# Editing a minibinder against a Vibrio cholerae agglutination protein

The target is an agglutination protein from Vibrio cholerae, possibly just one domain of it.

Target sequence: MDLTLQQKQFLADHVDSASKTVVSYRKQYQIGQRTLLDLLNTENELFEARKDYLDARYAEQYAKYRVMNASGNLLDALRVDIPQEWTAKVEY

The site is a helical surface where leucines and aromatic rings lie among charged and polar side chains. An 86-residue minibinder lays its first two helices against it.

Starting binder: SIEEEMEEIADQLADLKELVREAVREQRAAGLDGSPEARERARKTRRNLDSIRATFRRLRAQGGVDEDLIDDILARVDAVEAVLDS

The two are predicted to dock like this:
Amino acid sequence: MDLTLQQKQFLADHVDSASKTVVSYRKQYQIGQRTLLDLLNTENELFEARKDYLDARYAEQYAKYRVMNASGNLLDALRVDIPQEWTAKVEY
Amino acid sequence: SIEEEMEEIADQLADLKELVREAVREQRAAGLDGSPEARERARKTRRNLDSIRATFRRLRAQGGVDEDLIDDILARVDAVEAVLDS
């Protein structure tokens, strides 16, 4: 849990830092102090940061969904395993 | 929310499309559209577009996210790629 939260905060901080750099480079580009290619490279870095953050957030939500789904499968297995005969011990 | 992050990516793709269009124009006007620097930056952009496309195709297959927003993002990726290849 703490490692996942720490990883999420690191990725969010990276998005924030990259976003601020894009804002700064765009202003510098507008006043002629930064090339368009430098701005493009910075935009690409922000993309990588956003993709990594989204991947981490989705993986967290998907893991939560899988835990809930596995809990439901356990309940179903207990219902199958509690007929009055020995079928509770039969593997599937 | 995940959808809010997806909307940020969609907005950034629109911005990237305009930026790439400007970069292609500048490089072409300067006769540098085949330079090693131009090619390397285009390659990096294309790698990111491919990675985003793969990510959103995976999310669409797994479900639980707004499919209309995914389709919009994939269309925007294609639009940036078309400008990049122009």

All structures and outcomes here are computed predictions, with no affinity measurements behind them. In each round, a script edits the best design so far, called the incumbent, and the variant is compared with it. Edited residues always belong to the binder.

## Round 1: Leu59 to Tyr

This edit in helix 2 is predicted to be advantageous, and the variant becomes the incumbent. Leucine packs against target Tyr58; tyrosine keeps that contact, reaches target Leu54 and hydrogen-bonds to target Asp55. A polar tip probably suits this spot beside an acid better than pure hydrocarbon does.

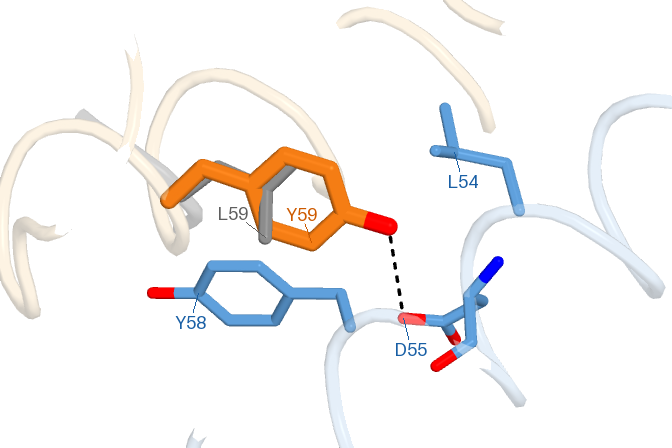
Leu59 to Tyr beside target Leu54, Asp55 and Tyr58, with the old side chain gray, the new one orange and target residues blue. These views use one predicted model apiece and draw its polar contacts as dashes; the discussion ignores those that don't recur across predictions.

## Round 2: Ile9 to Pro

Proline here is predicted to be damaging, so the incumbent stays. Isoleucine rests against target Arg50 and Leu54, which proline only grazes. Proline also lacks the backbone hydrogen that a helix needs for hydrogen bonding, so it may distort helix 1.

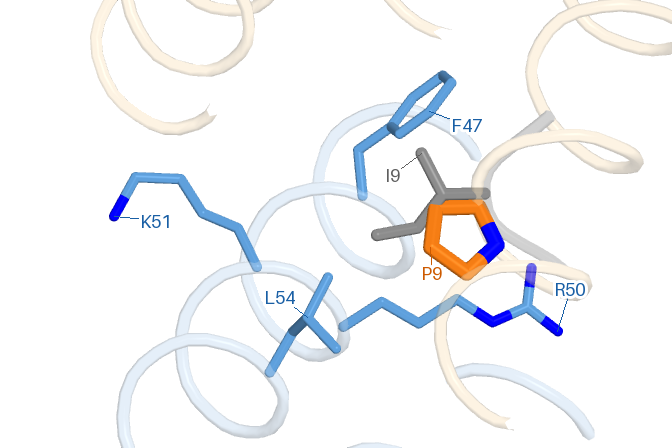
Ile9 to Pro with target Phe47, Arg50, Lys51 and Leu54.

## Round 3: Asp15 to Gln, Glu26 to Arg, Asn48 to Ala

Together these edits are predicted to be damaging, and they are dropped. Gln15 removes a negative charge near target Glu43 and hydrogen-bonds to target Arg26, while binder residue 26 moves from target Leu36 to Tyr29. Ala48 gives up asparagine's hydrogen bonds to target Asn44 and Glu48 and its packing against target Phe47. That loss is a plausible cause, though it is not tested alone.

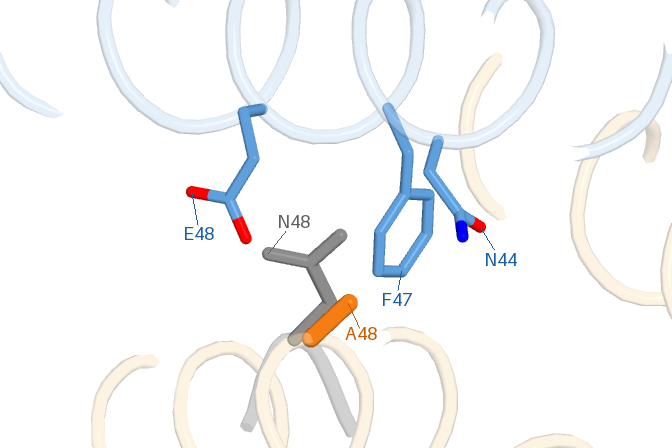
Asn48 to Ala with target Asn44, Phe47 and Glu48.

## Round 4: Asp15 to Glu, Glu22 to Leu, Glu26 to Leu

The set is predicted to be tolerated, leaving the incumbent in place. The longer Glu15 forms a salt bridge with target Arg26 but remains near the like-charged target Glu43. Leu22 preserves contact with target Leu36, whereas Leu26 nearly loses it. Small gains and losses may cancel.

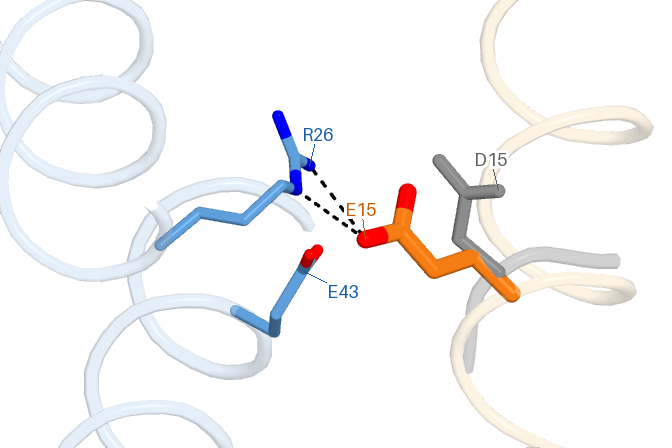
Asp15 to Glu with target Arg26 and Glu43.

## Round 5: Asn48 to Gln, Gln62 to Ala

The pair is predicted to be damaging and is discarded. Gln48 still touches target Phe47 but loses the hydrogen bonds to target Asn44 and Glu48, suggesting that the amide's reach matters. Ala62 trades a hydrogen bond to target Tyr58 and contact with Tyr62 for packing against target Tyr58 and Trp86. Either edit could be responsible.

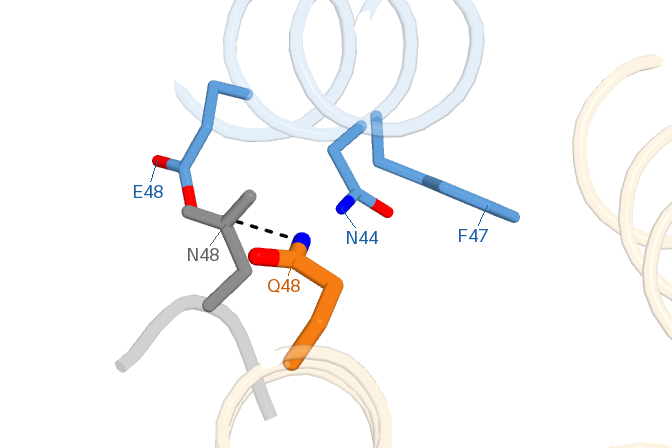
Asn48 to Gln with target Asn44, Phe47 and Glu48.

## Round 6: Leu19 to His

Histidine is predicted to be tolerated, but is not adopted. Like leucine, it lies against target Leu39 and Glu43. It adds a hydrogen bond to that glutamate while binder Gln12 loses one, which may explain the even result.

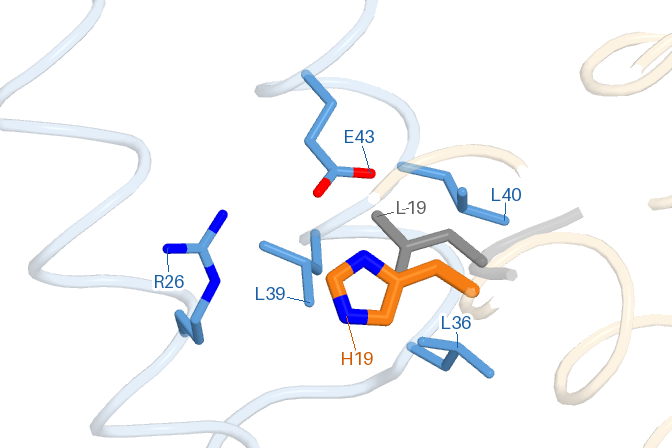
Leu19 to His with target Arg26, Leu36, Leu39, Leu40 and Glu43.

## Round 7: Glu8 to Ala, Leu19 to Ala, Tyr59 to Leu

This combination is predicted to be severely damaging, and the incumbent stands. Ala8 cannot keep the salt bridge to target Arg50, Ala19 exchanges target Leu39 and Glu43 for Leu40, and Leu59 loses the hydrogen bond to target Asp55. Undoing the first round's gain probably contributes, but the shares cannot be separated.

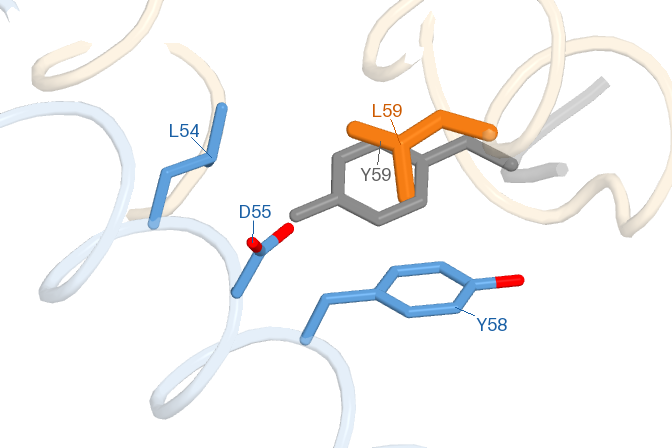
Tyr59 to Leu with target Leu54, Asp55 and Tyr58.

## Round 8: Ser1 to Asn

The edit is predicted to be tolerated, and the incumbent keeps its serine. Both side chains merely brush target Arg57 from the tip of the chain, so little seems to be at stake.

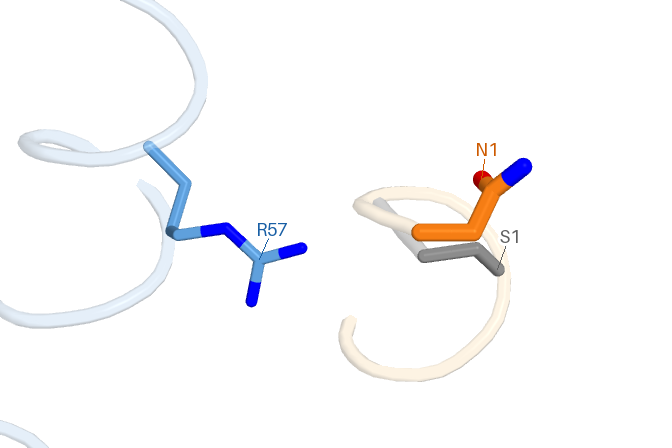
Ser1 to Asn with target Arg57.

## Round 9: Ile9 to Tyr

Tyrosine is predicted to be damaging and is rejected. It stays against target Arg50, packs against target Phe47 and hydrogen-bonds to that residue's backbone, but leaves target Leu54. Nearby, binder Glu8 loses its salt bridge and binder Gln12 its bond to the backbone of target Glu43. The ring may be too bulky, gaining contacts at its neighbours' expense.

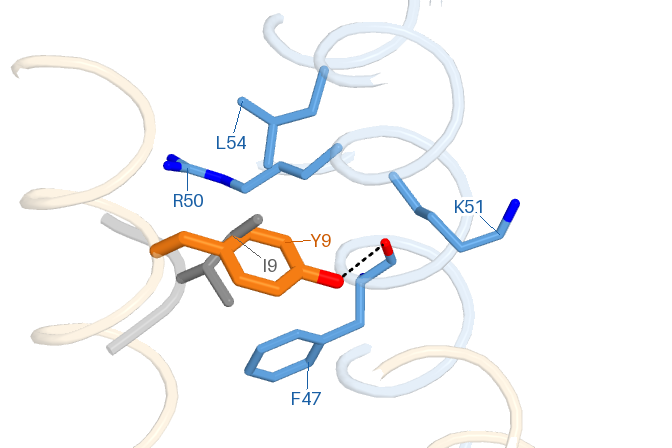
Ile9 to Tyr with target Phe47, Arg50, Lys51 and Leu54.

## Round 10: Glu8 to Trp, Leu16 to Lys, Arg58 to Tyr

These edits are predicted to be damaging as a group, and none is kept. Lys16 makes more contact than leucine, hydrogen-bonding to target Asn44 and touching target Phe47. However, the aromatic replacements remove the salt bridges from binder Glu8 to target Arg50 and from binder Arg58 to target Asp55. The lost charge pairing may outweigh the gain.

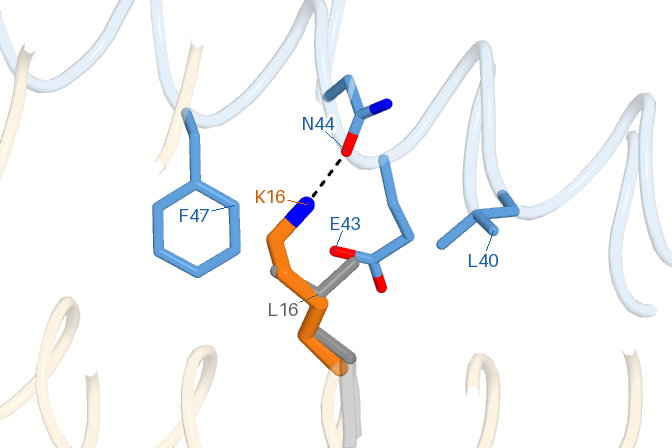
Leu16 to Lys with target Leu40, Glu43, Asn44 and Phe47.

## Round 11: Glu26 to Arg, Arg58 to His, Tyr59 to Ile

The trio is predicted to be severely damaging and is set aside. The variant cannot be placed reliably on the target, so its contacts are unknown. In the incumbent, Glu26 touches target Leu36, while Arg58 and Tyr59 both engage target Asp55. Replacing both of that aspartate's partners is one possible explanation.

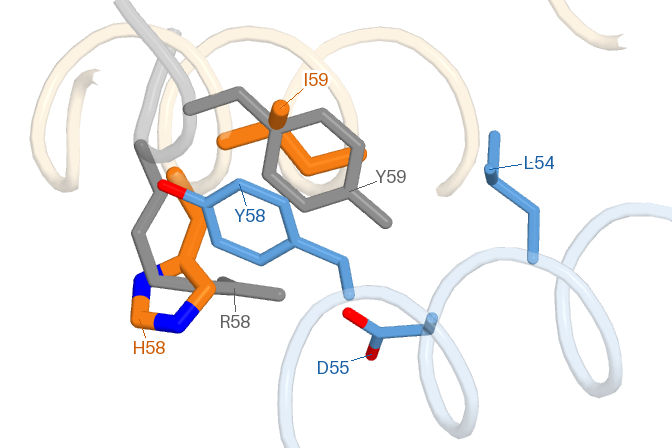
Tyr59 to Ile and Arg58 to His, laid onto the incumbent's pose, with target Leu54, Asp55 and Tyr58.

## Round 12: Gln12 to His, Ala54 to Asp, Gln62 to Arg

Combined, the edits are predicted to be damaging, so the incumbent remains. His12 preserves glutamine's contacts with target Glu43, Leu46 and Phe47 but loses the hydrogen bond to target Arg50. Binder residue 54 makes no lasting contact either way, although aspartate favors helices less than alanine. Arg62 lies against target Tyr58 and Tyr62 without glutamine's hydrogen bond. No single cause is isolated.

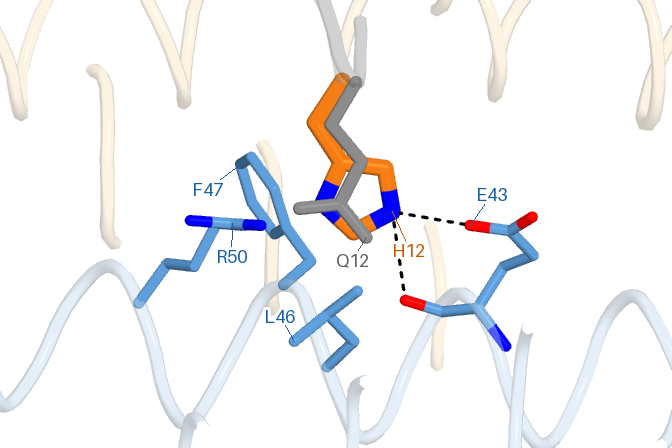
Gln12 to His with target Glu43, Leu46, Phe47 and Arg50.

## Round 13: Leu32 to Pro, Arg41 to Ala

This pair is predicted to be advantageous, and both edits enter the incumbent. Binder residue 32 sits in a loop, with no stable target contact before or after. Ala41 keeps arginine's contact with target Leu40 but leaves target Leu37, which binder Ala38 now touches. Binder Ile9 and Leu16 gain packing against target Phe47. A stiffer loop or a smaller side chain may let the helices settle better.

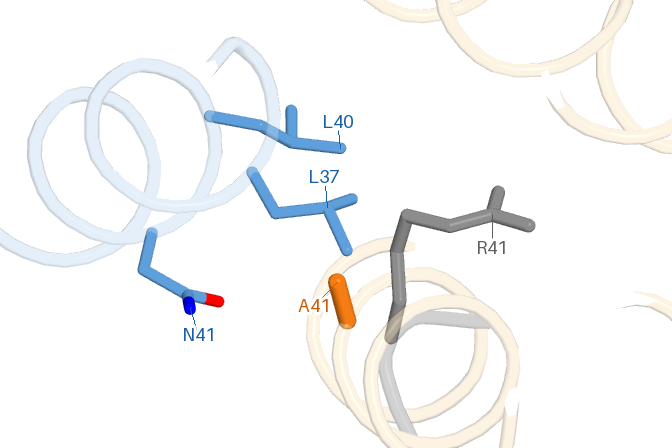
Arg41 to Ala with target Leu37, Leu40 and Asn41.

## Round 14: Glu8 to Asp, Leu13 to Lys, Val20 to Thr

These helix 1 edits are predicted to be severely damaging and go no further. The shorter Asp8 loses the salt bridge to target Arg50, making a backbone hydrogen bond instead. Lys13 puts a charged residue where leucine meets target Phe47, while Thr20, like valine, scarcely reaches target Leu40. Binder Ile9 also loses target Phe47 and Leu54, suggesting a disturbed hydrophobic patch.

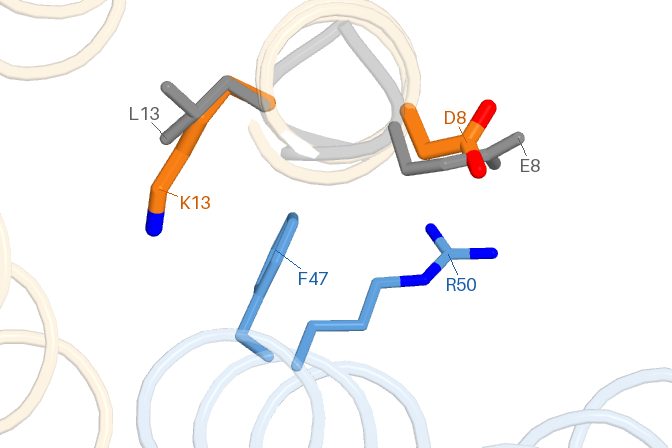
Glu8 to Asp and Leu13 to Lys with target Phe47 and Arg50.

## Round 15: Thr55 to Ser, Phe56 to Met, Gln62 to Arg

The combination is predicted to be advantageous and becomes the incumbent. Ser55 hydrogen-bonds to target Asp55, which threonine only skims. Met56 largely gives up phenylalanine's contact with target Leu54, and Arg62 replaces a hydrogen bond with packing against both target Tyr58 and Tyr62. Binder Tyr59 also gains a bond to the backbone of target Asp55, and binder Ser51 one to target Lys51. This richer polar network may explain the improvement.

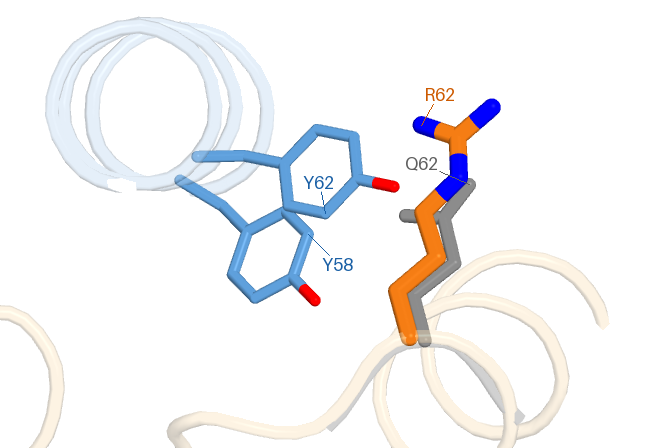
Gln62 to Arg with target Tyr58 and Tyr62.

## Round 16: Glu5 to Ala, Met6 to Phe, Tyr59 to Gln

All together, these are predicted to be tolerated, and the incumbent is unchanged. Ala5 and Phe6 maintain contact with target Tyr53 and Leu54, respectively. Gln59 still touches target Tyr58 but loses target Leu54 and Asp55, and binder Arg58 loses its salt bridge. New packing, including binder Ile2 against target Leu54, may compensate, so those bonds to the aspartate appear not to be indispensable.

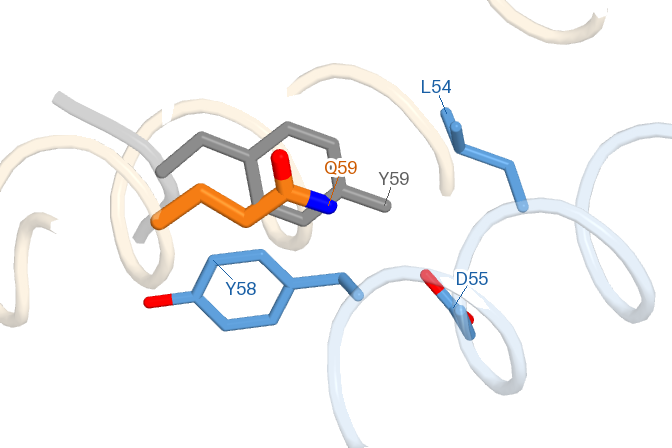
Tyr59 to Gln with target Leu54, Asp55 and Tyr58.

## Round 17: Leu19 to Gln, Ser51 to Asn

The pair is predicted to be tolerated, without displacing the incumbent. Gln19 stays against target Leu39 and Glu43, leaves target Leu40 and hydrogen-bonds to the glutamate, much as histidine does. Asn51 touches target Lys51 but lacks serine's hydrogen bond. Both positions seem accommodating.

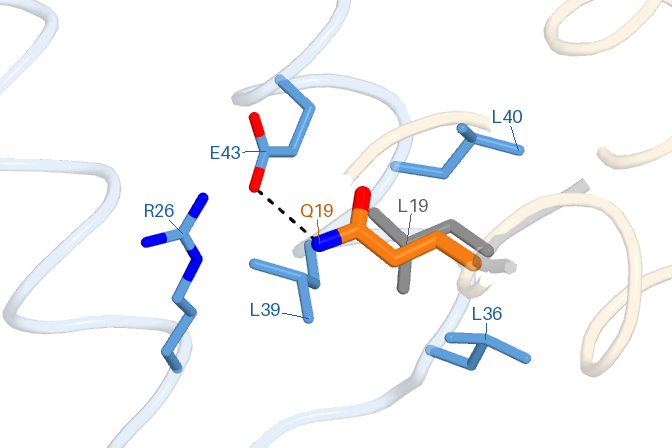
Leu19 to Gln with target Arg26, Leu36, Leu39, Leu40 and Glu43.

## Round 18: Met56 to Leu, Arg62 to Gln

These edits are predicted to be tolerated and are not carried forward. Leu56 loses methionine's faint contact with target Leu54, and Gln62 covers target Tyr58 and Tyr62 as arginine does. Arginine is therefore unlikely to be the main source of the gain in round 15.

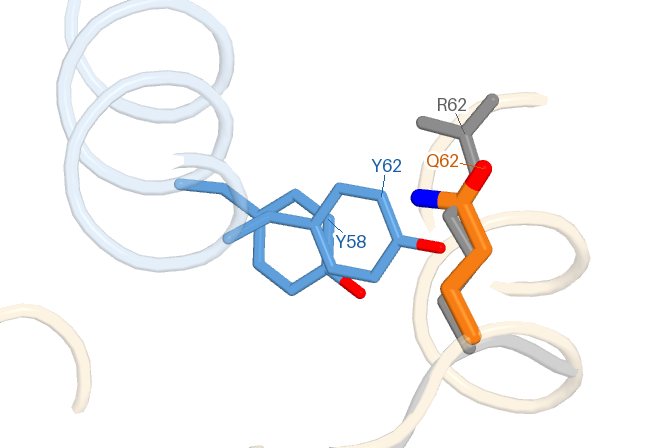
Arg62 to Gln with target Tyr58 and Tyr62.

## Round 19: Ser51 to Asp

Aspartate is predicted to be tolerated, so the incumbent holds. It touches target Lys51 without retaining serine's hydrogen bond or forming a salt bridge. Simply placing opposite charges close together need not improve a design.

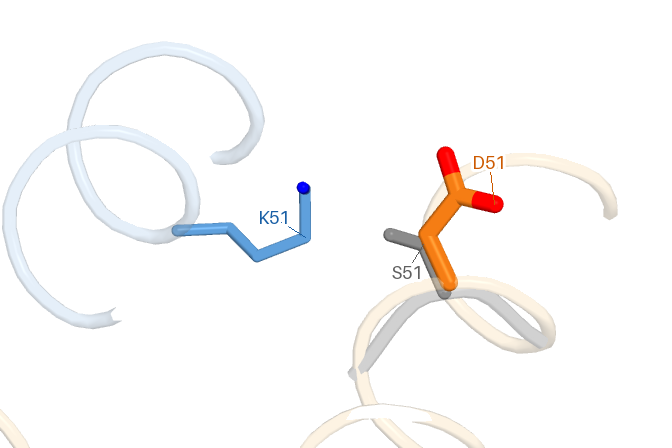
Ser51 to Asp with target Lys51.

## The resulting design

The best design comes from round 15. It carries Leu32 to Pro, Arg41 to Ala, Thr55 to Ser, Phe56 to Met, Leu59 to Tyr and Gln62 to Arg. It is predicted to be far better than the start, with a confidently modelled interface.

Final binder: SIEEEMEEIADQLADLKELVREAVREQRAAGPDGSPEAREAARKTRRNLDSIRASMRRYRARGGVDEDLIDDILARVDAVEAVLDS

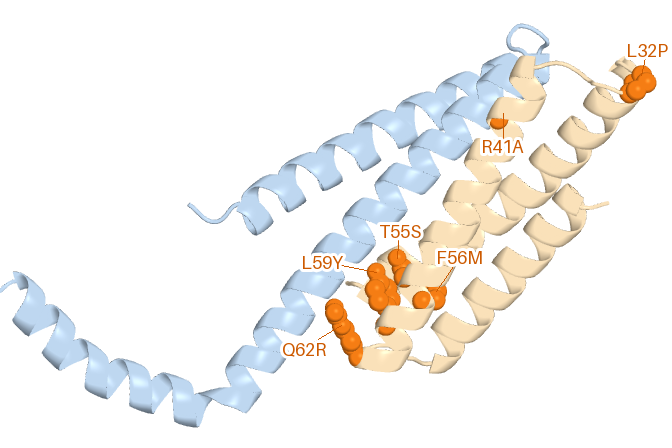
The final complex, with the target pale blue, the binder pale orange and side chains that differ from the start as orange spheres.

## What this target wants

The predictions favor aliphatic side chains around target Phe47 and Leu54, supplied by binder Ile9, Leu13, Leu16 and Ile52. Beside that patch, they favor polar residues of suitable reach: binder Glu8 for target Arg50, Gln12 for target Glu43 and Arg50, and Asn48 for target Asn44. Evidence for these polar choices comes from combined edits, so it is suggestive.

At binder position 59, tyrosine is favored over leucine, the only gain traced to a single edit. It joins binder Ser55 and Arg58 around target Asp55, although other edits may offset losses there. The favored design also has a loop proline at 32 and a small residue at 41, tested only together.

There is predicted latitude at binder positions 1 and 51, at 19 for leucine, histidine or glutamine, and at 62 for arginine or glutamine. The predictions argue against proline or tyrosine at 9 and, less certainly, against shortening or neutralizing Glu8, replacing Asn48, or putting lysine against target Phe47.